# Designing a minibinder against Deinococcus PqqD

This site on PqqD, the peptide chaperone of pyrroloquinoline quinone biosynthesis from Deinococcus, posed a problem of mixed chemistry. Nonpolar side chains lay beside several aspartates and exposed backbone groups, so a binder had to cover greasy surface while compensating for the water it stripped from polar atoms. Every structure and binding outcome described here was computed, not measured.

Target: MTLRLYRGARLRYDRTRDQHVLLRAEEVTELNATAHEILSLCDGRTQAALVDELRSRYPQADPDDLAADVAEFLAEAHASQWVQRDGSGQDGAERAEPEQEGAGQDVTGHDGVGA

Starting 69-residue binder: SPFERALARFDRIFALYDAGRPEEAYRLWKELVRELRESGHMELLHRAYARSLLRKLKKDFPDIPDDEQ

Backbone model:
Amino acid sequence: MTLRLYRGARLRYDRTRDQHVLLRAEEVTELNATAHEILSLCDGRTQAALVDELRSRYPQADPDDLAADVAEFLAEAHASQWVQRDGSGQDGAERAEPEQEGAGQDVTGHDGVGA
Amino acid sequence: SPFERALARFDRIFALYDAGRPEEAYRLWKELVRELRESGHMELLHRAYARSLLRKLKKDFPDIPDDEQ
Repeated sequence: MTLRLYRGARLRYDRTRDQHVLLRAEEVTELNATAHEILSLCDGRTQAALVDELRSRYPQADPDDLAADVAEFLAEAHASQWVQRDGSGQDGAERAEPEQEGAGQDVTGHDGVGA
Repeated sequence: SPFERALARFDRIFALYDAGRPEEAYRLWKELVRELRESGHMELLHRAYARSLLRKLKKDFPDIPDDEQ
């Protein structure tokens, strides 16, 4: 499961308010520093990767507390349509992964279903 | 950013505490709380990093209020 801002949502810095904001559905929402930091890390990474990044930034913090804080925020952000979880952008018909260590191989032979 | 400045302050307070200078660490903690209140960034005290520091300080200063609750 990877994390991205909800479709059409954008982070901006509002210089007049001296404030980070989330722009979504023609609404402007002021963000505190915690919200802005976590939302900035919703760039296609997993939740585990987001927590790992915060652990590297805050090495003195209890890692379980960090993970719980992130989980709580993301649950609220998901409910408010600020963040979407994208771990299966396709239905159950997944294309075979064509990645091999050899460069230059043609990947057409690995699409065995649908196309 | 206010948050990067707060992080640097938290780090200094941790370092003072770990160096056996808890009264100095507590003095800086109080100054930081005052600054965060005045600047409107009290949410930073509810983050795991600040809660971890508060737990350390409470070993030597058990009367510190819990800001996170």

In the starting model, Phe3, Leu7 and Phe14 of the binder's first helix rested against target Ala33, Glu37, Tyr58 and Gln60. Binder Glu43, in a loop, met target Asn32 and Ala33, while the third helix ran past target Thr34 and the stretch from Tyr58 to Asp69. All mutations were in the binder, and each mutant was compared with the parent sequence, meaning the best design up to that point.

1. With glycine in place of Ser52, in the third helix, predicted affinity increased greatly. Serine had leaned on target Ala61 and hydrogen-bonded to the Asp62 backbone, whereas glycine only grazed Gln60 and Asp62. The binder shifted, bringing its Glu43 and Leu44 against target Thr34, and Leu44 against target Asp69, while its Arg47 lost bonds to target Glu37 and Tyr58. The new seating probably outweighed those losses. This mutant became the parent sequence.

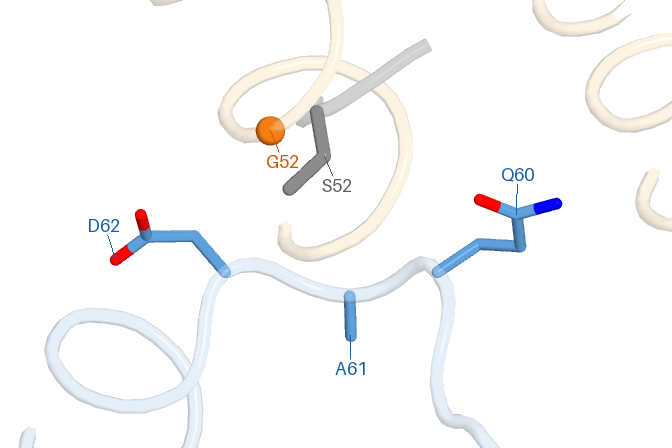
Glycine in place of Ser52 near target Gln60, Ala61 and Asp62, with the old residue gray, the new orange and the target blue. Throughout, dashed lines are the polar contacts of just the one model drawn; the discussion ignores those that don't recur across predictions.

2. Threonine in place of Gly52 was expected to give a much weaker binder, and glycine stayed. Threonine restored serine's contacts with target Ala61 and the Asp62 backbone. Binder Arg47 regained its bonds, but Glu43 and Leu44 lost their packing against target Thr34. A short hydroxyl side chain here apparently held the binder in the less favorable position.

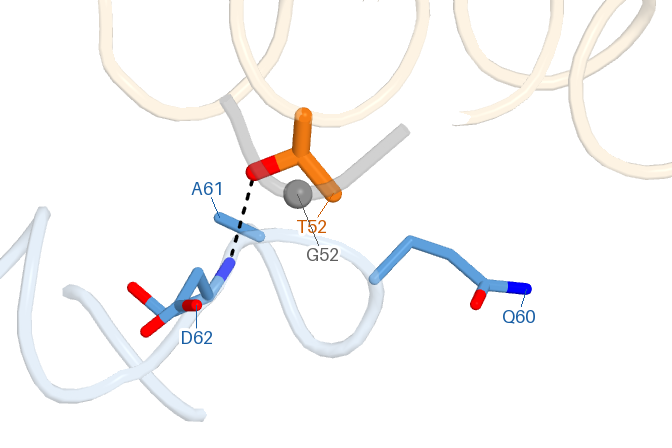
Threonine in place of Gly52, with target Gln60, Ala61 and Asp62.

3. Histidine in place of Leu7, together with aspartate in place of Leu45, sharply decreased predicted affinity. Both leucines had touched target Tyr58, and Leu45, in the third helix, also met target Thr34. The mutant could not be placed reliably. Polar groups may have been costly to bury there, though neither mutation could be blamed alone.

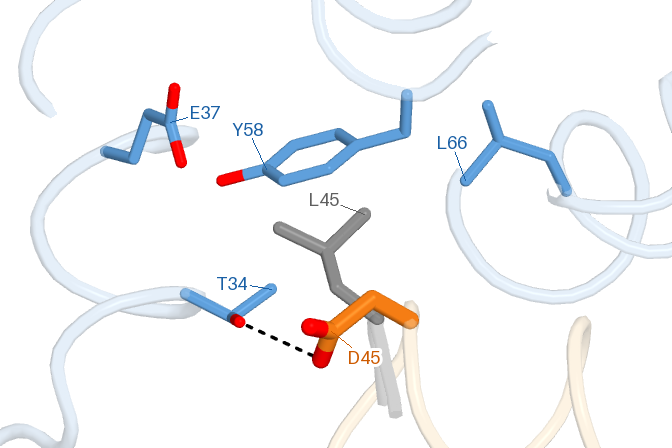
Aspartate in place of Leu45, with target Thr34, Glu37, Tyr58 and Leu66.

4. A mutant with asparagine in place of Glu43 and arginine in place of Gly52 was expected to bind far more weakly. Glutamate had hydrogen-bonded to the backbone of target Ala33 and Thr34 and to the Thr34 side chain; asparagine kept only the last of these bonds. Arginine reached the backbone of target Pro59 and Ala61, while binder Ala48 lost its backbone bond to target Asp62. The new bonds seemingly did not repay the lost ones.

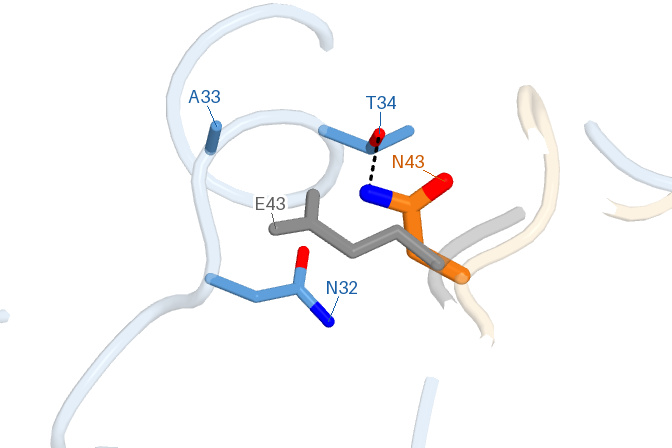
Asparagine in place of Glu43, with target Asn32, Ala33 and Thr34.

5. Predicted affinity decreased with leucine in place of Glu43. Leucine still lay against target Asn32, but its hydrocarbon side chain could not reproduce the hydrogen bonds to Ala33 and Thr34. Backbone amides at the start of a helix commonly welcome a carboxylate, which may explain why glutamate suited this spot.

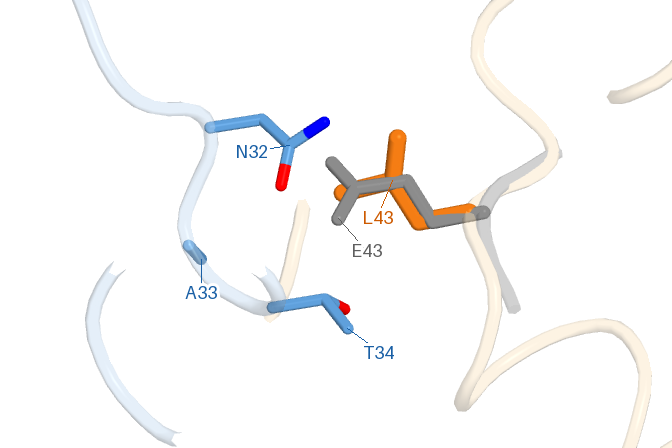
Leucine in place of Glu43 near target Asn32, Ala33 and Thr34, with the old binder laid onto the new pose.

6. Combining asparagine in place of Glu43 with isoleucine in place of Arg55 caused a large decrease in predicted affinity. No dependable arrangement of the complex emerged. Besides the glutamate's hydrogen bonds, the mutations removed a salt bridge from the third helix to target Asp62, and either loss could have contributed.

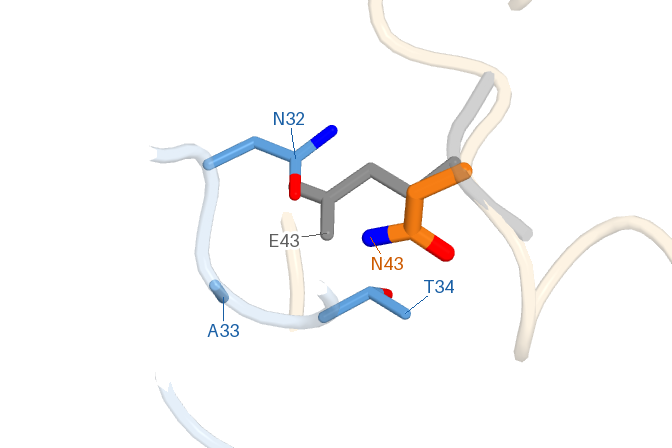
Asparagine in place of Glu43 near target Asn32, Ala33 and Thr34, with the mutant laid onto the earlier pose.

7. On its own, asparagine in place of Glu43 also made for a much weaker predicted binder. Its position on the target was again uncertain. This mutation was therefore sufficient for a loss like those in mutants 4 and 6, probably because a shorter, neutral amide held target Ala33 and Thr34 less well than the carboxylate.

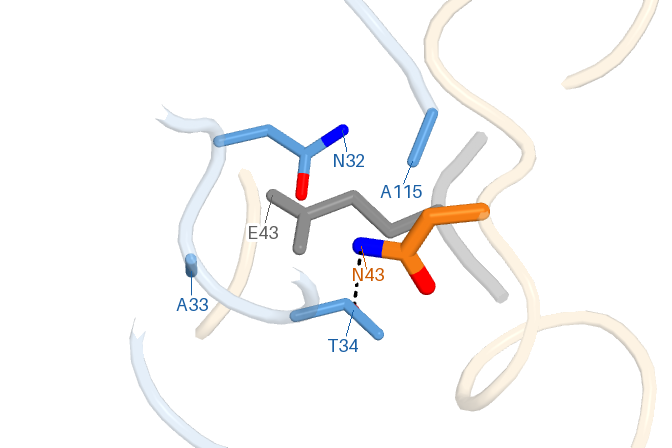
Asparagine in place of Glu43, with target Asn32, Ala33, Thr34 and Ala115.

8. Aspartate in place of Phe14 and asparagine in place of Arg55 together decreased predicted affinity. The ring's packing against target Gln60 gave way to a hydrogen bond, as did the salt bridge to target Asp62. Both partners remained engaged, but hydrogen bonds competing with water may have been worth less than the contacts they replaced.

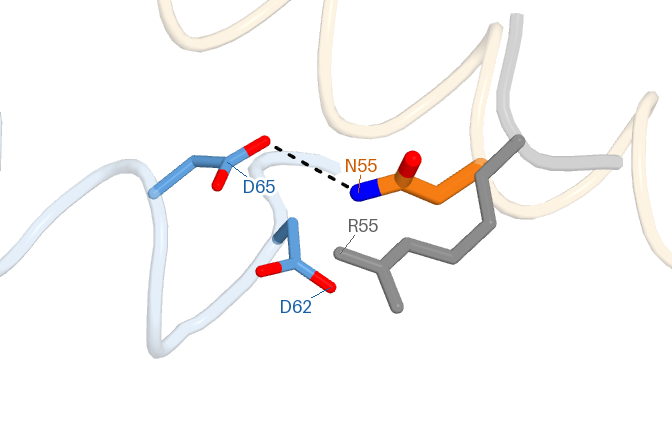
Asparagine in place of Arg55, with target Asp62 and Asp65.

9. With arginine in place of Glu43 and glutamine in place of Arg55, a far weaker binder was expected. The prediction settled on no trustworthy complex. Reversing the charge beside target Ala33 and Thr34 was a plausible cause, although the positive partner of target Asp62 had disappeared too.

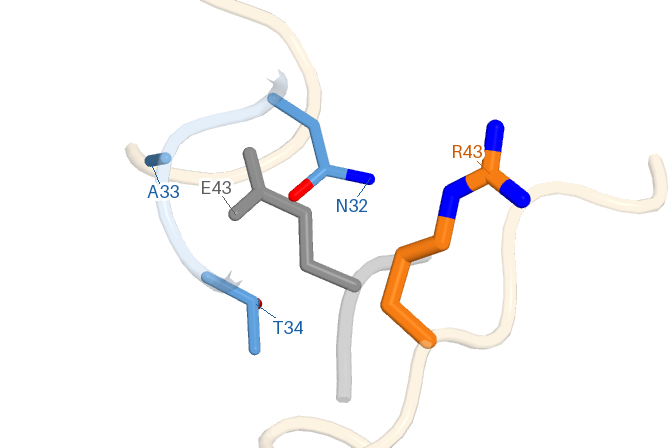
Arginine in place of Glu43, with target Asn32, Ala33 and Thr34.

10. Methionine in place of Leu44 and leucine in place of Tyr49, both in the third helix, increased predicted affinity. Methionine kept contact with target Thr34 and Asp69 and exchanged Val70 for Ile38. Leucine covered target Gln60 and Ala61 as tyrosine had, but no longer reached Tyr58. The flexible methionine may have fitted the nonpolar surface better, though the two effects were not separated. Both mutations entered the parent sequence.

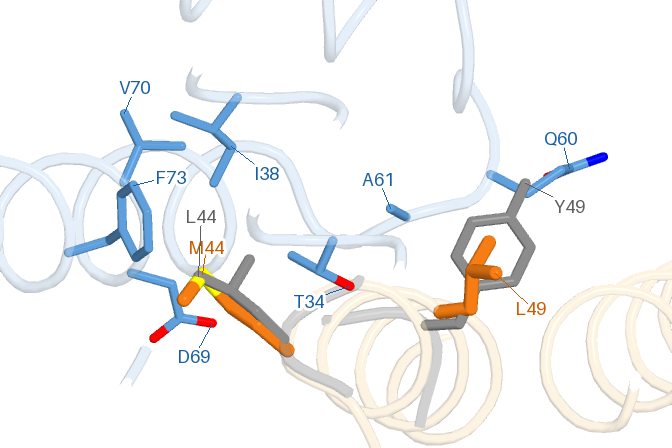
Methionine in place of Leu44 and leucine in place of Tyr49, with target Thr34, Ile38, Gln60, Ala61, Asp69, Val70 and Phe73.

11. Predicted affinity fell steeply with arginine in place of Glu43 and leucine in place of Arg51. In the parent sequence, Arg51 had formed a salt bridge from the third helix to target Asp65, which leucine could not make. Losing this along with the glutamate's hydrogen bonds probably explained why the mutant had no reliable placement.

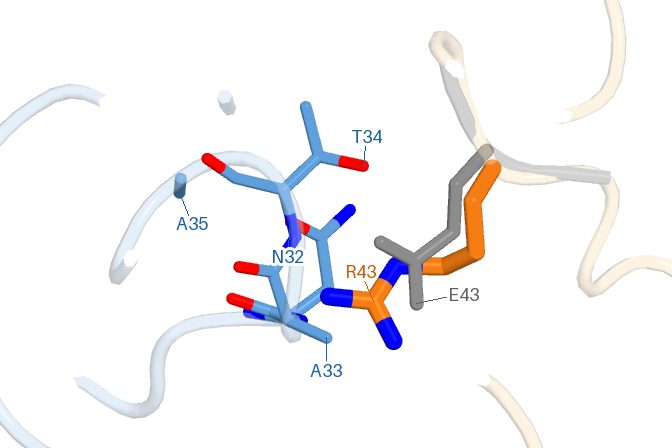
Arginine in place of Glu43 near target Asn32, Ala33, Thr34 and Ala35, with the mutant laid onto the earlier pose.

12. Histidine in place of Leu45 was expected to weaken binding greatly. It kept leucine's contacts with target Thr34 and Tyr58, added Leu54 and hydrogen-bonded to Glu37, so the contacts alone did not explain the result. Fitting a polar ring into this partly nonpolar space may have cost more than the bond returned.

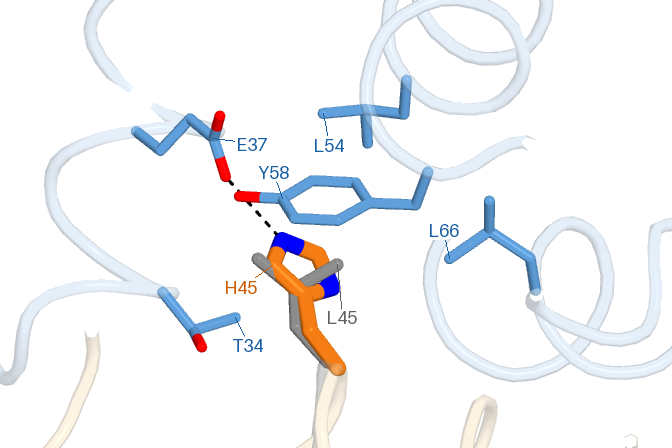
Histidine in place of Leu45, with target Thr34, Glu37, Leu54, Tyr58 and Leu66.

13. The mutant with valine in place of Leu45 and leucine in place of Glu68 was expected to be a stronger binder. Valine kept target Tyr58 but released Thr34, and binder Met44 gained contact with target Val70, perhaps because its smaller neighbor let it settle. Position 68, in the binder's tail, had no lasting target contact before or after, although removing a negative charge could have helped against an acidic site. Both mutations were carried forward.

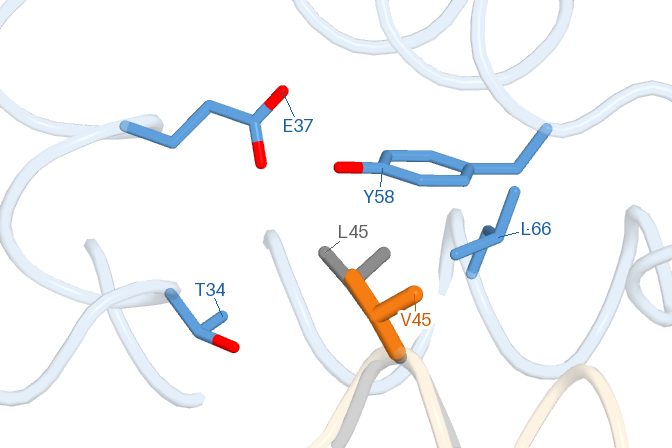
Valine in place of Leu45, with target Thr34, Glu37, Tyr58 and Leu66.

14. Arginine in place of Glu43, paired with histidine in place of Leu49, greatly decreased predicted affinity. Arginine touched only target Asn32 and made none of glutamate's hydrogen bonds. Histidine retained target Gln60 and Ala61 and added Tyr58, as the original tyrosine had. The lost bonds seemed the likelier cause, though histidine was not tested alone.

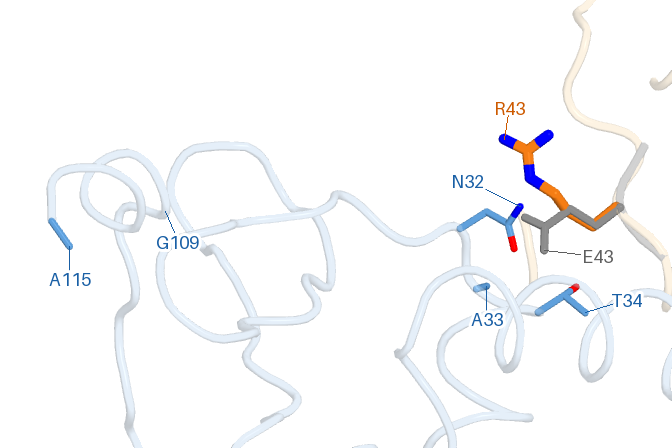
Arginine in place of Glu43, with target Asn32, Ala33, Thr34, Gly109 and Ala115.

15. Lysine in place of Glu43 yielded a much weaker predicted binder. The complex was too uncertain for contacts to be read. Lysine's charged amine cannot accept hydrogen bonds, so it presumably offered the backbone amides of target Ala33 and Thr34 no substitute for the carboxylate.

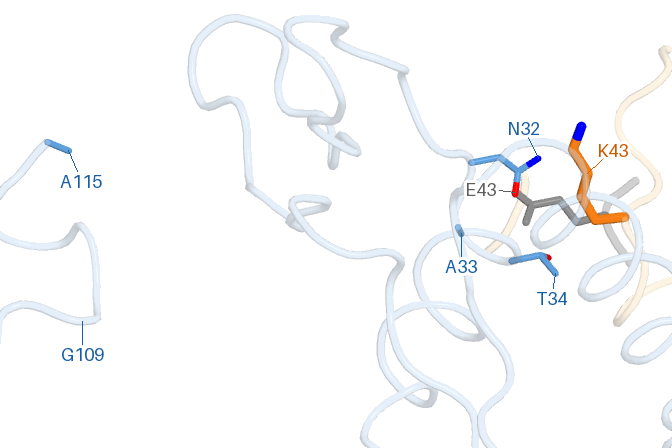
Lysine in place of Glu43, with target Asn32, Ala33, Thr34, Gly109 and Ala115.

16. With proline in place of Leu7 and lysine in place of His41, predicted affinity decreased. Proline still met target Tyr58, and loop position 41 made no persistent contact in either form. The binder moved, however: its Leu49 gained target Tyr58, while its Phe3 and Glu43 lost hold of target Ala33. Proline may have distorted the first helix, although a contribution from lysine remained possible.

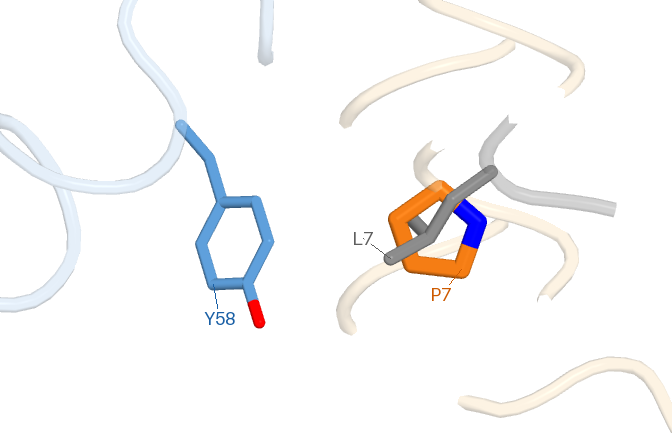
Proline in place of Leu7, with target Tyr58.

17. Leucine in place of Ser1 and arginine in place of Gly52 left predicted affinity essentially unchanged, and neither was kept. The first residue engaged the target in neither form. Where glycine had hardly touched, arginine lay against target Asp62 and bonded to the backbone of Gln60 and Ala61. Binder Arg55 gained a salt bridge to target Asp65, while binder Arg47 lost one to target Asp69. A long side chain thus fitted here, suggesting that bulk alone had not been the trouble with serine and threonine.

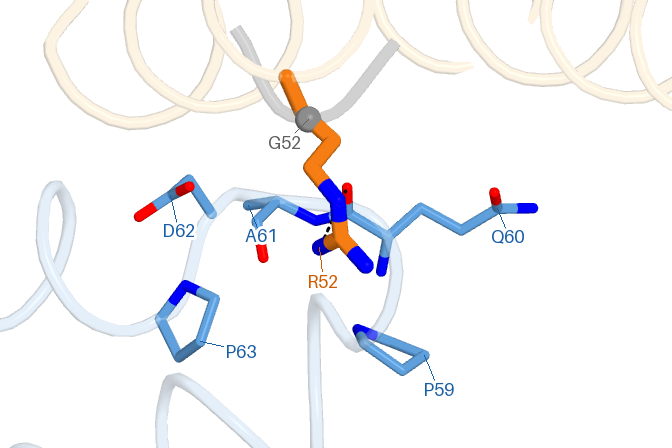
Arginine in place of Gly52, with target Pro59, Gln60, Ala61, Asp62 and Pro63.

18. Aspartate in place of Arg55 brought a large decrease in predicted affinity. Arginine had rested on target Asp62 and formed a salt bridge with it, whereas aspartate found no stable partner. The reversal probably both removed an attraction and introduced repulsion from the target's acidic patch.

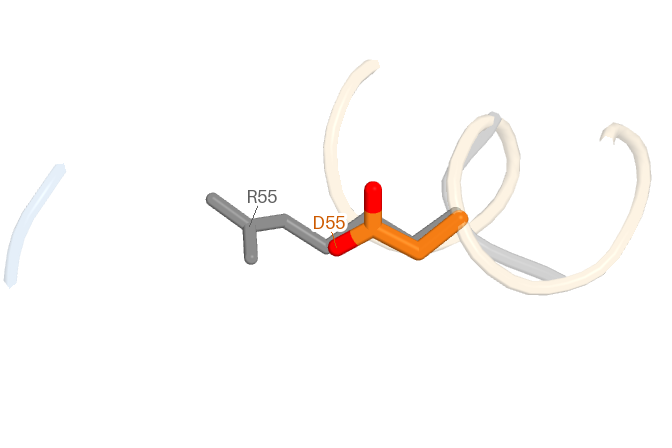
Aspartate in place of Arg55, with the old binder laid onto the new pose and no target residue near enough to draw.

19. Aspartate in place of Glu43 with phenylalanine in place of Val45 was expected to make a far weaker binder. Aspartate kept the charge but lost the hydrogen bonds, merely brushing target Asn32 and Thr34. Phenylalanine spread beyond target Tyr58 to Thr34, Glu37, Ile38, Leu54 and Leu66, while binder Met44 lost target Val70. The acid may have been too short, the ring too bulky, or both.

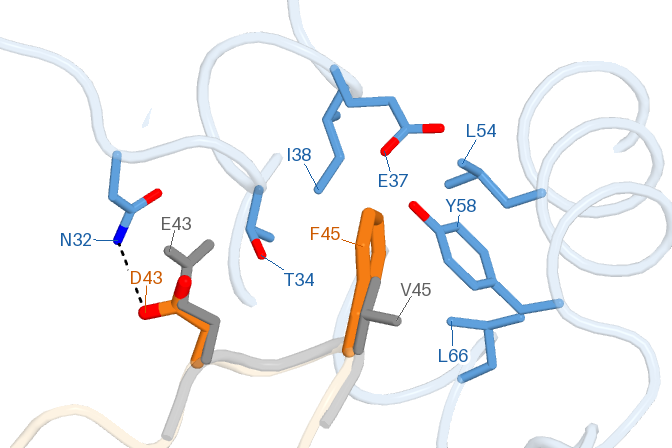
Phenylalanine in place of Val45 and aspartate in place of Glu43, with target Asn32, Thr34, Glu37, Ile38, Leu54, Tyr58 and Leu66.

The best design overall was mutant 13, which differed from the start by Met44, Val45, Leu49, Gly52 and Leu68. It had a confidently modelled interface and was expected to be a much stronger binder than the starting design.

Final binder: SPFERALARFDRIFALYDAGRPEEAYRLWKELVRELRESGHMEMVHRALARGLLRKLKKDFPDIPDDLQ

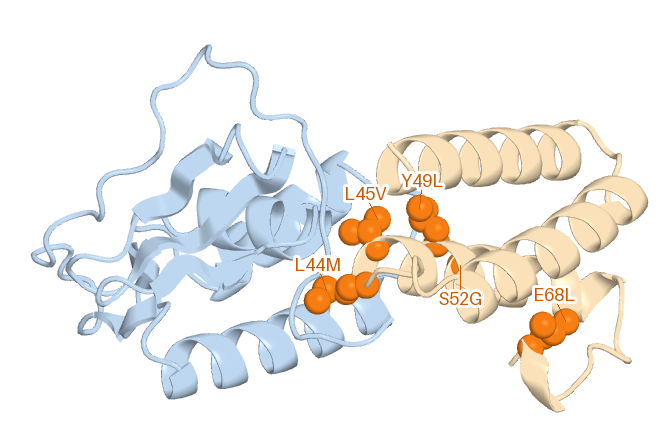
The whole final complex, with the target pale blue, the binder pale orange and side chains that differ from the start as orange spheres.

Most consistently, the predictions favored glutamate at binder position 43, apparently for having both the charge and the reach to bond with target Ala33 and Thr34. Every mutant that replaced it fared worse. They also favored positive charge along the third helix, where Arg47, Arg51 and Arg55 paired with target Asp69, Asp65 and Asp62, respectively, although only Arg55 was tested alone.

The preferred packing was nonpolar: binder Met44 against target Ile38 and Val70, binder Val45 and Leu7 against target Tyr58, and binder Leu49 and Phe14 against target Gln60. Support for these choices came mostly from paired mutations. Glycine was favored at position 52, one turn from the backbone bond between binder Ala48 and target Asp62, and arginine appeared tolerable there.

The predictions argued against serine or threonine at binder position 52, polar residues at 45, an acid at 55 and, less certainly, proline in the first helix. Extra contacts alone were no guarantee of higher predicted affinity.